Optimizing a nanobody against a DUF1659 domain-containing protein, step by step

The target is a DUF1659 domain-containing protein from Clostridia; the sequence used here may be one domain of it.

Target sequence, numbered from its first residue: MAVTKSIQTTSLSIEVQKSVDKSGDPIYAKKTFSNVKTDAAPENIYDVAEAIKGVLDSKTRDCFINESSSLVTA

Starting nanobody, numbered sequentially from its first residue: QVQLQESGGGLVQAGGSLRLSCAASGTSDDFVLMGWYRQAPGKERELVAGILDTGGTNYADSVKSRFTISRDNAKNTVYLQMNSLKPEDTAVYYCAAFSFGSDDLHYWGQGTQVTVSS

Every structure described here, and every gain, loss or lack of change, is a computational estimate and not a laboratory measurement.

Problem: The starting nanobody is the first incumbent, meaning the best design so far. Step 1 makes four edits to it: L33I in CDR1, N58F in CDR2, and F100L and G101Q in CDR3. What happens when all four arrive together?

Solution: Computed binding goes down, so the incumbent stays. In the incumbent, the binder's Leu33 packs against target Ala51, Ile52 and Val55, while Asn58 uses its side chain to hydrogen-bond to the backbone of target Gly54. Phe100 fills a nonpolar patch of the target made by Leu12, Phe33, Val36, Val48 and Ile52. The model cannot place the new side chains reliably, and with four edits at once the loss cannot be pinned on any of them.

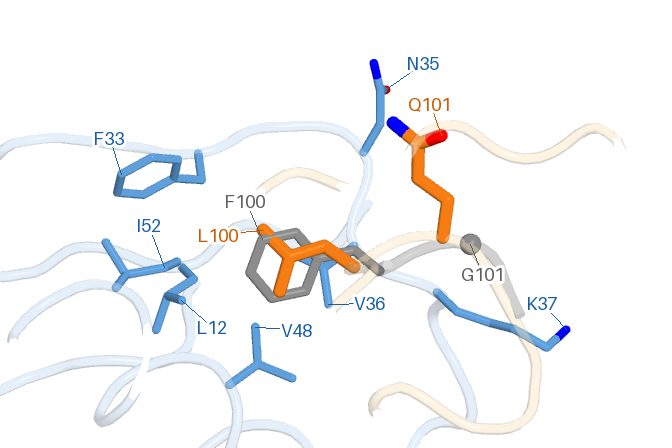
F100L and G101Q near target residues Leu12, Phe33, Asn35, Val36, Lys37, Val48 and Ile52, with the old side chains in gray, the new ones in orange and the target in blue. Dashes in these pictures mark polar contacts in a single prediction; a bond that most other predictions lack is treated as absent in the text.

Problem: Step 2 makes a single edit to the same incumbent, F100Y, in the middle of CDR3. Tyrosine is phenylalanine plus a hydroxyl group. Does that small addition matter here?

Solution: The edit is predicted to weaken binding, and Phe100 is kept. Its ring sits among target Leu12, Phe33, Val36, Val48 and Ile52, all nonpolar, and its backbone pairs with the backbone of target Lys37. The pose of Tyr100 is uncertain, but a likely reason is that the added hydroxyl brings polarity into a greasy pocket.

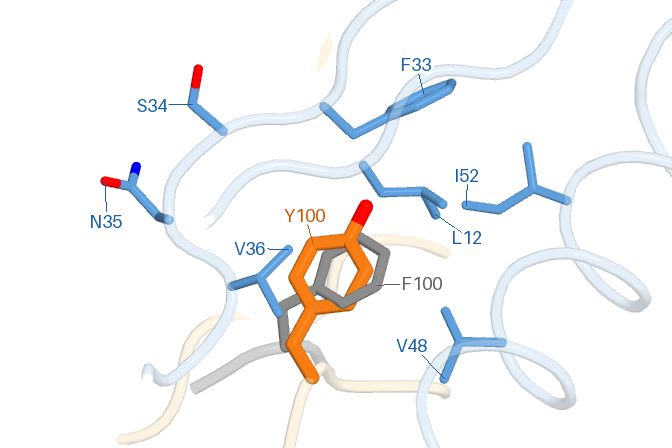
F100Y beside target residues Leu12, Phe33, Ser34, Asn35, Val36, Val48 and Ile52.

Problem: Step 3 enlarges four side chains of the incumbent: G50Y in CDR2, and F100W, G101M and L105F in CDR3. Can this face of the target take more bulk?

Solution: The set is predicted to be highly damaging, and none of it is carried forward. Before the edits, Gly50 and Gly101 only graze target Val55 and Asn35, while binder Leu105 packs against target Ala40, Asn44, Ile45 and Val48. No dependable position emerges for any of the four larger side chains. Crowding is a reasonable inference, though the step does not show which edit costs most.

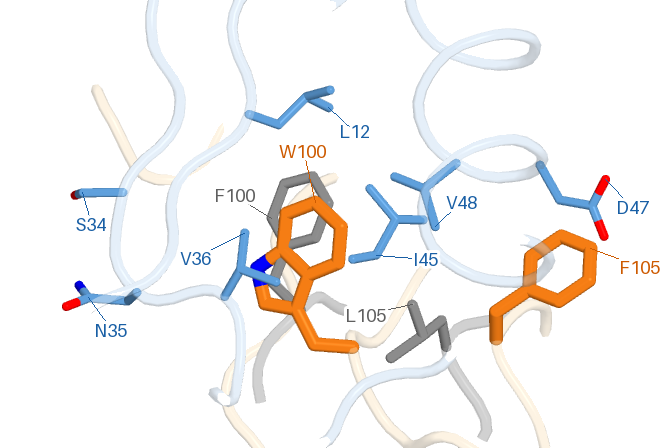
F100W and L105F near target residues Leu12, Ser34, Asn35, Val36, Ile45, Asp47 and Val48.

Problem: Step 4 makes one edit, H106T, near the end of CDR3. It swaps a ring-bearing side chain for a small polar one. What does that do at the edge of the interface?

Solution: The modelled interface improves, and the design with Thr106 becomes the incumbent. The contacts do not explain why. His106 lightly touches target Asn44 and Asp47; Thr106 touches Asp47 and Val48 just as lightly. Elsewhere, the hydrogen bond from binder Asn58 to the backbone of target Gly54 disappears, which would not by itself suggest a gain.

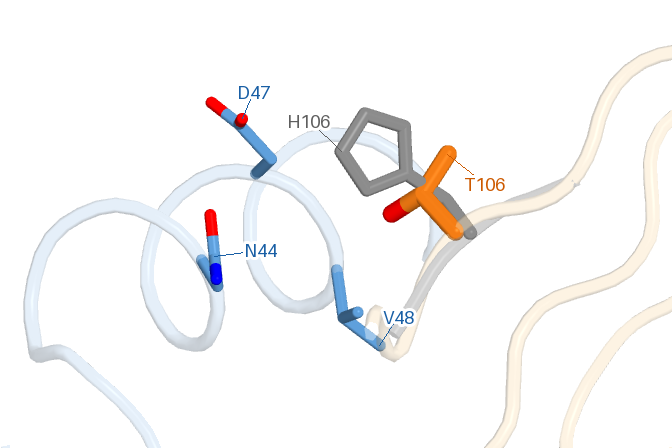
H106T near target residues Asn44, Asp47 and Val48.

Problem: Step 5 returns to position 100 with F100Y and adds T106G, which replaces the newly adopted threonine with glycine. How does the pair fare in the new incumbent?

Solution: Computed binding goes down sharply, so Phe100 and Thr106 both remain. Phe100 still fills the same nonpolar patch of the target, and Thr106 still makes only light contact with target Asp47 and Val48. Neither replacement has a reliable pose. The hydroxyl of Tyr100 may again suit the nonpolar patch poorly, but the share owed to T106G is unknown.

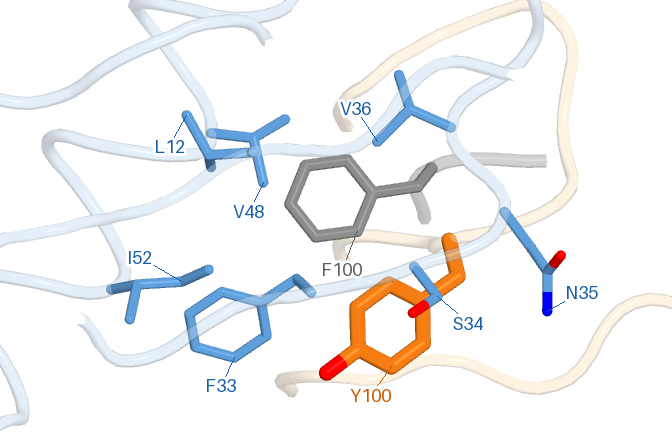
F100Y, laid onto the earlier design's pose, near target residues Leu12, Phe33, Ser34, Asn35, Val36, Val48 and Ile52.

Problem: Step 6 makes two edits in CDR3 of the incumbent: S102L, which adds a nonpolar side chain, and T106D, which adds a negative charge. Does the target accept them?

Solution: Together they are predicted to be very harmful, and the incumbent is unchanged. Ser102 had a slight contact with target Lys37, and Thr106 had slight ones with target Asp47 and Val48; after the edits, neither position holds a lasting contact. One plausible cause is repulsion between the new Asp106 and the target's own Asp47, although S102L has not yet been tested separately.

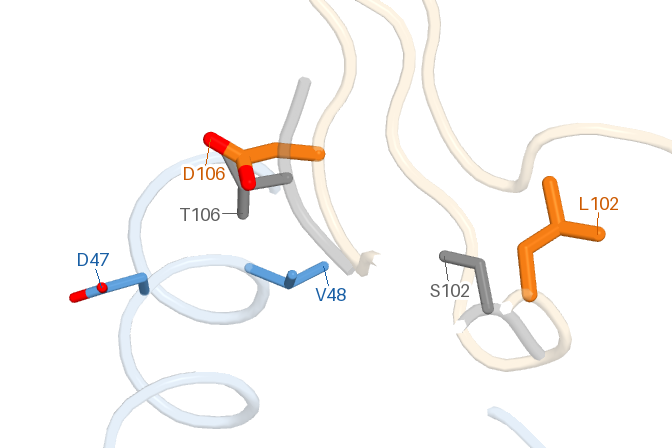
T106D and S102L near target residues Asp47 and Val48.

Problem: Step 7 pairs V32P in CDR1 with N58S in CDR2. How much does the incumbent depend on the side chains being replaced?

Solution: The modelled interface deteriorates badly, and Val32 and Asn58 stay. Val32 packs against target Phe33 and Ile52, and Asn58 rests on target Val55. The model is unsure where Pro32 and Ser58 go. Losing the nonpolar fit of Val32 may be part of the problem, but the two edits are not separated here.

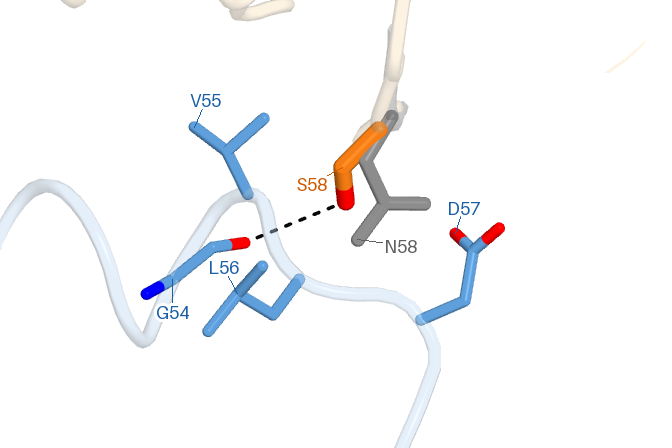
N58S near target residues Gly54, Val55, Leu56 and Asp57.

Problem: Step 8 puts a negative charge at the center of CDR3 with F100E and a small nonpolar side chain nearby with S102V. Could a charged residue work at position 100?

Solution: The pair is predicted to weaken binding by a wide margin, so the incumbent holds. Phe100 is surrounded mainly by the target's Leu12, Phe33, Val36, Val48 and Ile52, whereas Ser102 only brushes target Lys37. Neither new side chain is placed with confidence. The likeliest reason is that a charged glutamate is a poor match for a nonpolar pocket.

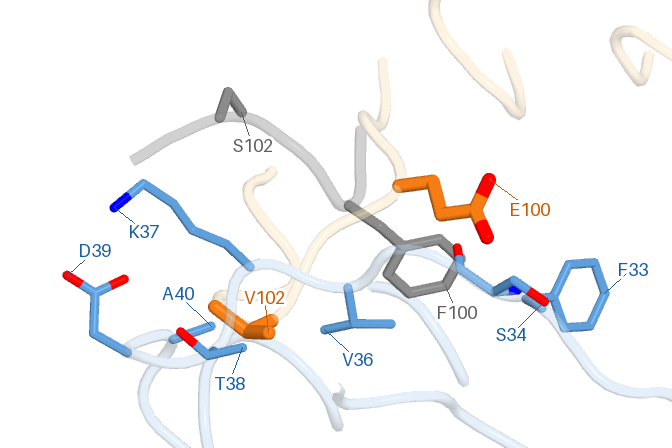
F100E and S102V, laid onto the earlier design's pose, near target residues Phe33, Ser34, Val36, Lys37, Thr38, Asp39 and Ala40.

Problem: Step 9 tests S102L alone in the incumbent. What does leucine do at this CDR3 position without a partner edit?

Solution: It is predicted to be harmless, neither helping nor hurting noticeably, and Ser102 stays in the incumbent. Serine and leucine both make only a slight contact with target Lys37. A side chain that does so little at the interface probably has little influence on it. This result also shifts suspicion for the earlier paired loss toward T106D, or toward the combination.

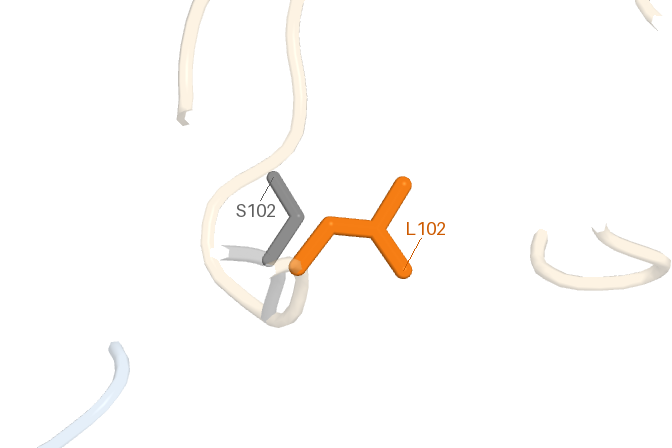
S102L, with no target residue close enough to be drawn.

Problem: Step 10 combines L52Y in CDR2 with G101E in CDR3. One edit adds an aromatic ring, the other a negative charge. Does the incumbent benefit?

Solution: Computed binding goes down steeply, and both edits are dropped. Binder Leu52 packs against target Val55, while Gly101 lies lightly against target Asn35 and Lys37. The new side chains have no trustworthy pose. Glu101 could in principle attract Lys37, but no such contact is established. Tyrosine's greater bulk at position 52 may be at fault, though the pairing leaves this open.

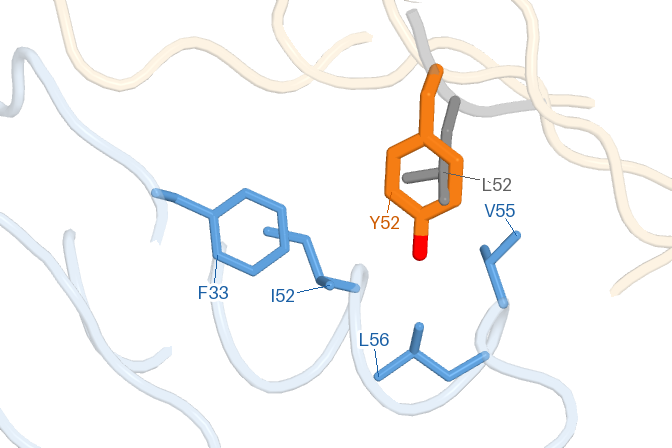
L52Y near target residues Phe33, Ile52, Val55 and Leu56.

Problem: Step 11 trims two side chains: N58G in CDR2 and F100L in CDR3. What happens when the ring at position 100 gives way to a smaller nonpolar group?

Solution: The pair is predicted to be advantageous, and both edits enter the incumbent. Leu100 keeps its packing on target Leu12, Phe33, Val36 and Val48 and its backbone pairing with Lys37, giving up only Ile52. Gly58 retains just a light touch on target Val55. Elsewhere, binder Leu47 now packs on target Gly54, and Asp103 packs on Lys37. Leucine probably succeeds because it stays nonpolar while taking less room, but the gain belongs to the pair.

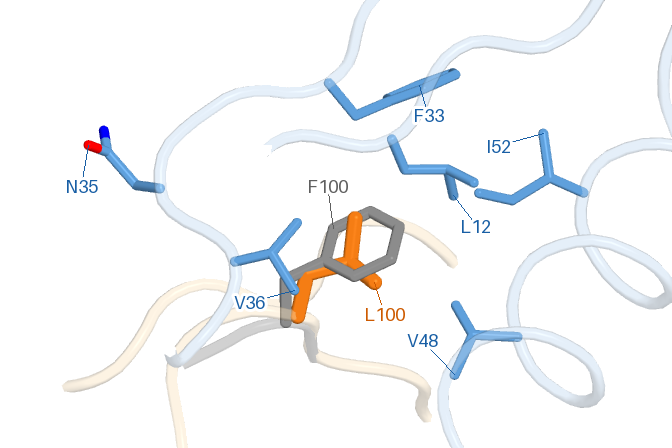
F100L near target residues Leu12, Phe33, Asn35, Val36, Val48 and Ile52.

Problem: Step 12 makes only L33I in CDR1. Leucine and isoleucine have the same atoms, arranged differently. Is the exchange neutral?

Solution: It is not; the edit is predicted to be damaging, and Leu33 is retained. Ile33 packs against the same target residues as before, Ala51, Ile52 and Val55, so the direct contacts do not account for the drop. The model does bring binder Asp103 close to target Asp39, and repulsion between these two negative charges may contribute.

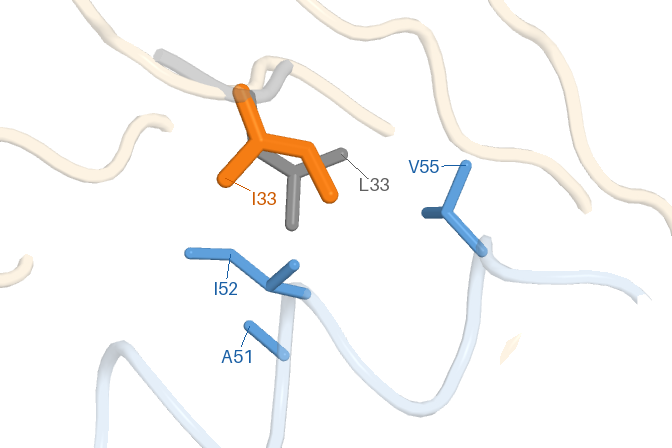
L33I near target residues Ala51, Ile52 and Val55.

Problem: Step 13 makes L52Q in CDR2, replacing a nonpolar side chain with a polar one of similar length. Does the incumbent lose its grip there?

Solution: The edit is predicted to be tolerated, with computed binding about level, so Leu52 stays. Binder Leu52 packs on target Ile52 and Val55. Gln52 keeps Val55, loses Ile52 and gains a hydrogen bond to target Lys31. That new polar contact may roughly offset the lost nonpolar one.

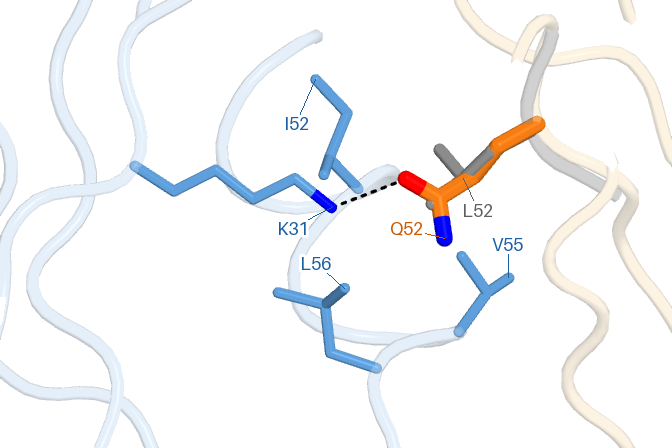
L52Q near target residues Lys31, Ile52, Val55 and Leu56.

Problem: Step 14 tries L52I at the same CDR2 position. How does a differently branched nonpolar side chain compare with leucine?

Solution: Computed binding barely moves, and the incumbent keeps Leu52. Binder Ile52 still packs on target Val55, but trades target Ile52 for target Leu56. One nonpolar neighbor replaces another, which probably explains why the estimate is so flat.

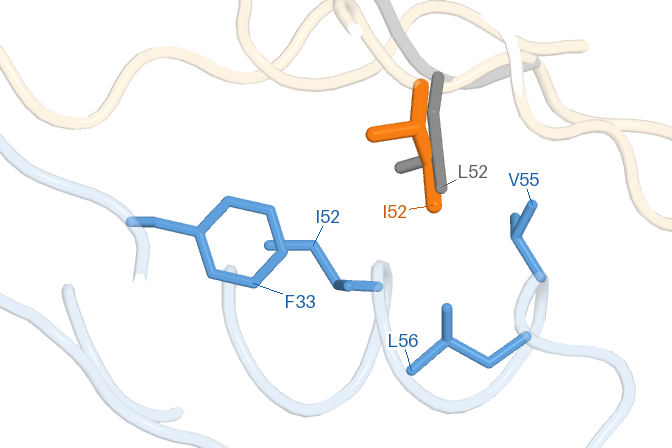
L52I near target residues Phe33, Ile52, Val55 and Leu56.

Problem: Step 15 makes four edits to the incumbent: L33V in CDR1, G50M and T57A in CDR2, and F98Y in CDR3. Do their effects add up to a better fit?

Solution: The set is predicted to be very damaging, and all four are dropped. Val33 reaches only target Ile52, losing Ala51 and Val55. Met50 gains packing on those same two residues, yet this does not rescue the design. Tyr98 still packs on target Val48 and Ala51, Ala57 keeps a light touch on Val55, and binder Leu47 loses Gly54. The shorter Val33 is a plausible contributor, not a proven cause.

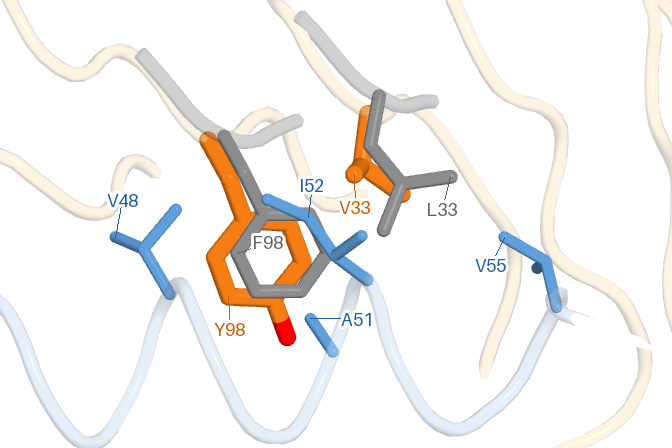
L33V and F98Y near target residues Val48, Ala51, Ile52 and Val55.

Problem: Step 16 changes two CDR3 residues: F98G, which removes an aromatic side chain, and D103E, which keeps the negative charge but lengthens the side chain. Can the interface adapt?

Solution: The modelled interface deteriorates severely, so Phe98 and Asp103 stay. Phe98 packs on target Val48 and Ala51; Gly98 keeps no lasting contact. Asp103 packs on target Lys37 and forms a salt bridge with it, whereas Glu103 only grazes that lysine. The loss fits the disappearance of both anchors, though their separate costs are unknown.

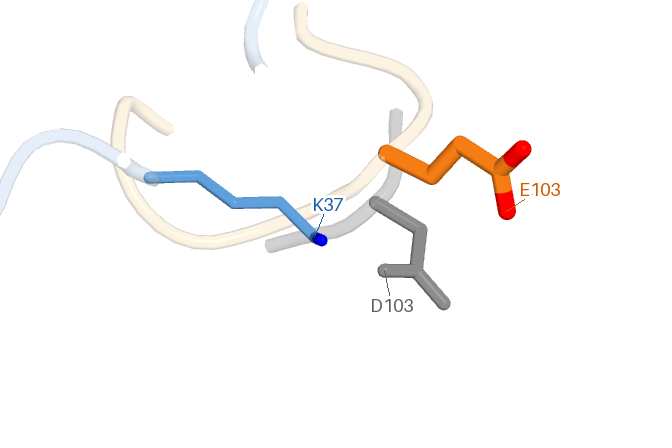
D103E near target residue Lys37.

Problem: Step 17 makes four edits to the incumbent: G56E and T57S in CDR2, and G101S and S102L in CDR3. What does this mix of charged, polar and nonpolar side chains do?

Solution: The set is predicted to strengthen binding, and all four edits are adopted. Gly56 made no lasting contact, but Glu56 forms a salt bridge with target Lys31. The other changes are minor: Ser57 lightly touches target Val55, while Ser101 and Leu102 keep the slight contacts their predecessors had. The new charge pairing is the most likely source of the gain, although the edits are not tested separately.

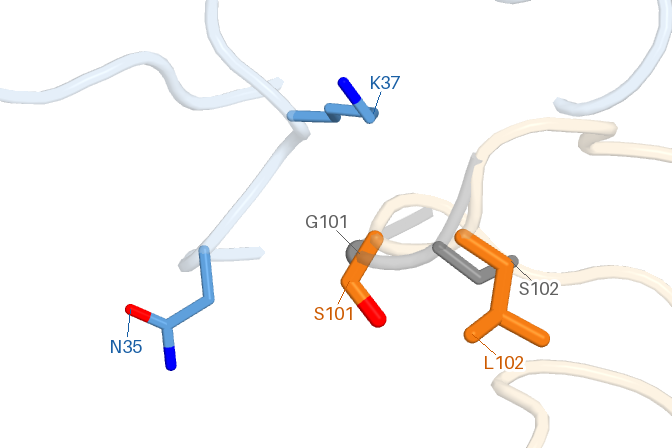
G101S and S102L near target residues Asn35 and Lys37.

The last incumbent is the overall best, and its computed binding is far better than the starting design's. It carries G56E, T57S, N58G, F100L, G101S, S102L and H106T.

Final nanobody sequence: QVQLQESGGGLVQAGGSLRLSCAASGTSDDFVLMGWYRQAPGKERELVAGILDTGESGYADSVKSRFTISRDNAKNTVYLQMNSLKPEDTAVYYCAAFSLSLDDLTYWGQGTQVTVSS

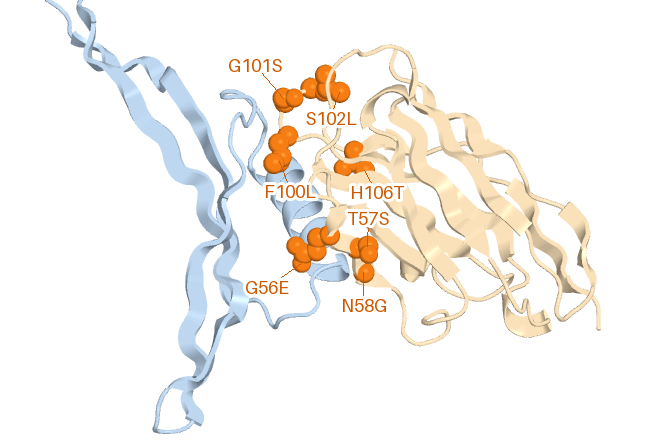
The whole final complex, with the target in pale blue, the binder in pale orange and the side chains that differ from the start as orange spheres.

What does this target want from a binder? The predictions favor a nonpolar core with a few well-placed charges around it. At position 100, a medium-sized nonpolar side chain suits the pocket formed by target Leu12, Phe33, Val36 and Val48. Leucine does well there alongside N58G, tyrosine alone is worse, and tryptophan and glutamate appear only in sets that fail badly.

In CDR1, keep Leu33 against target Ala51, Ile52 and Val55, since even isoleucine is predicted to cost binding. Val32 also belongs to the nonpolar core. In CDR3, Phe98 and Leu105 supply further packing, and binder Leu47 adds a framework contact with target Gly54. Position 52 is more forgiving: leucine, isoleucine and glutamine come out about equal.

For charge, the predictions favor Asp103 facing target Lys37 and Glu56 facing target Lys31. Avoid putting negative charge near target Asp47, as T106D may do, and be wary of bulk at positions 50 and 101. These last cautions come from combined edits, so they are leads to test one at a time, not settled rules.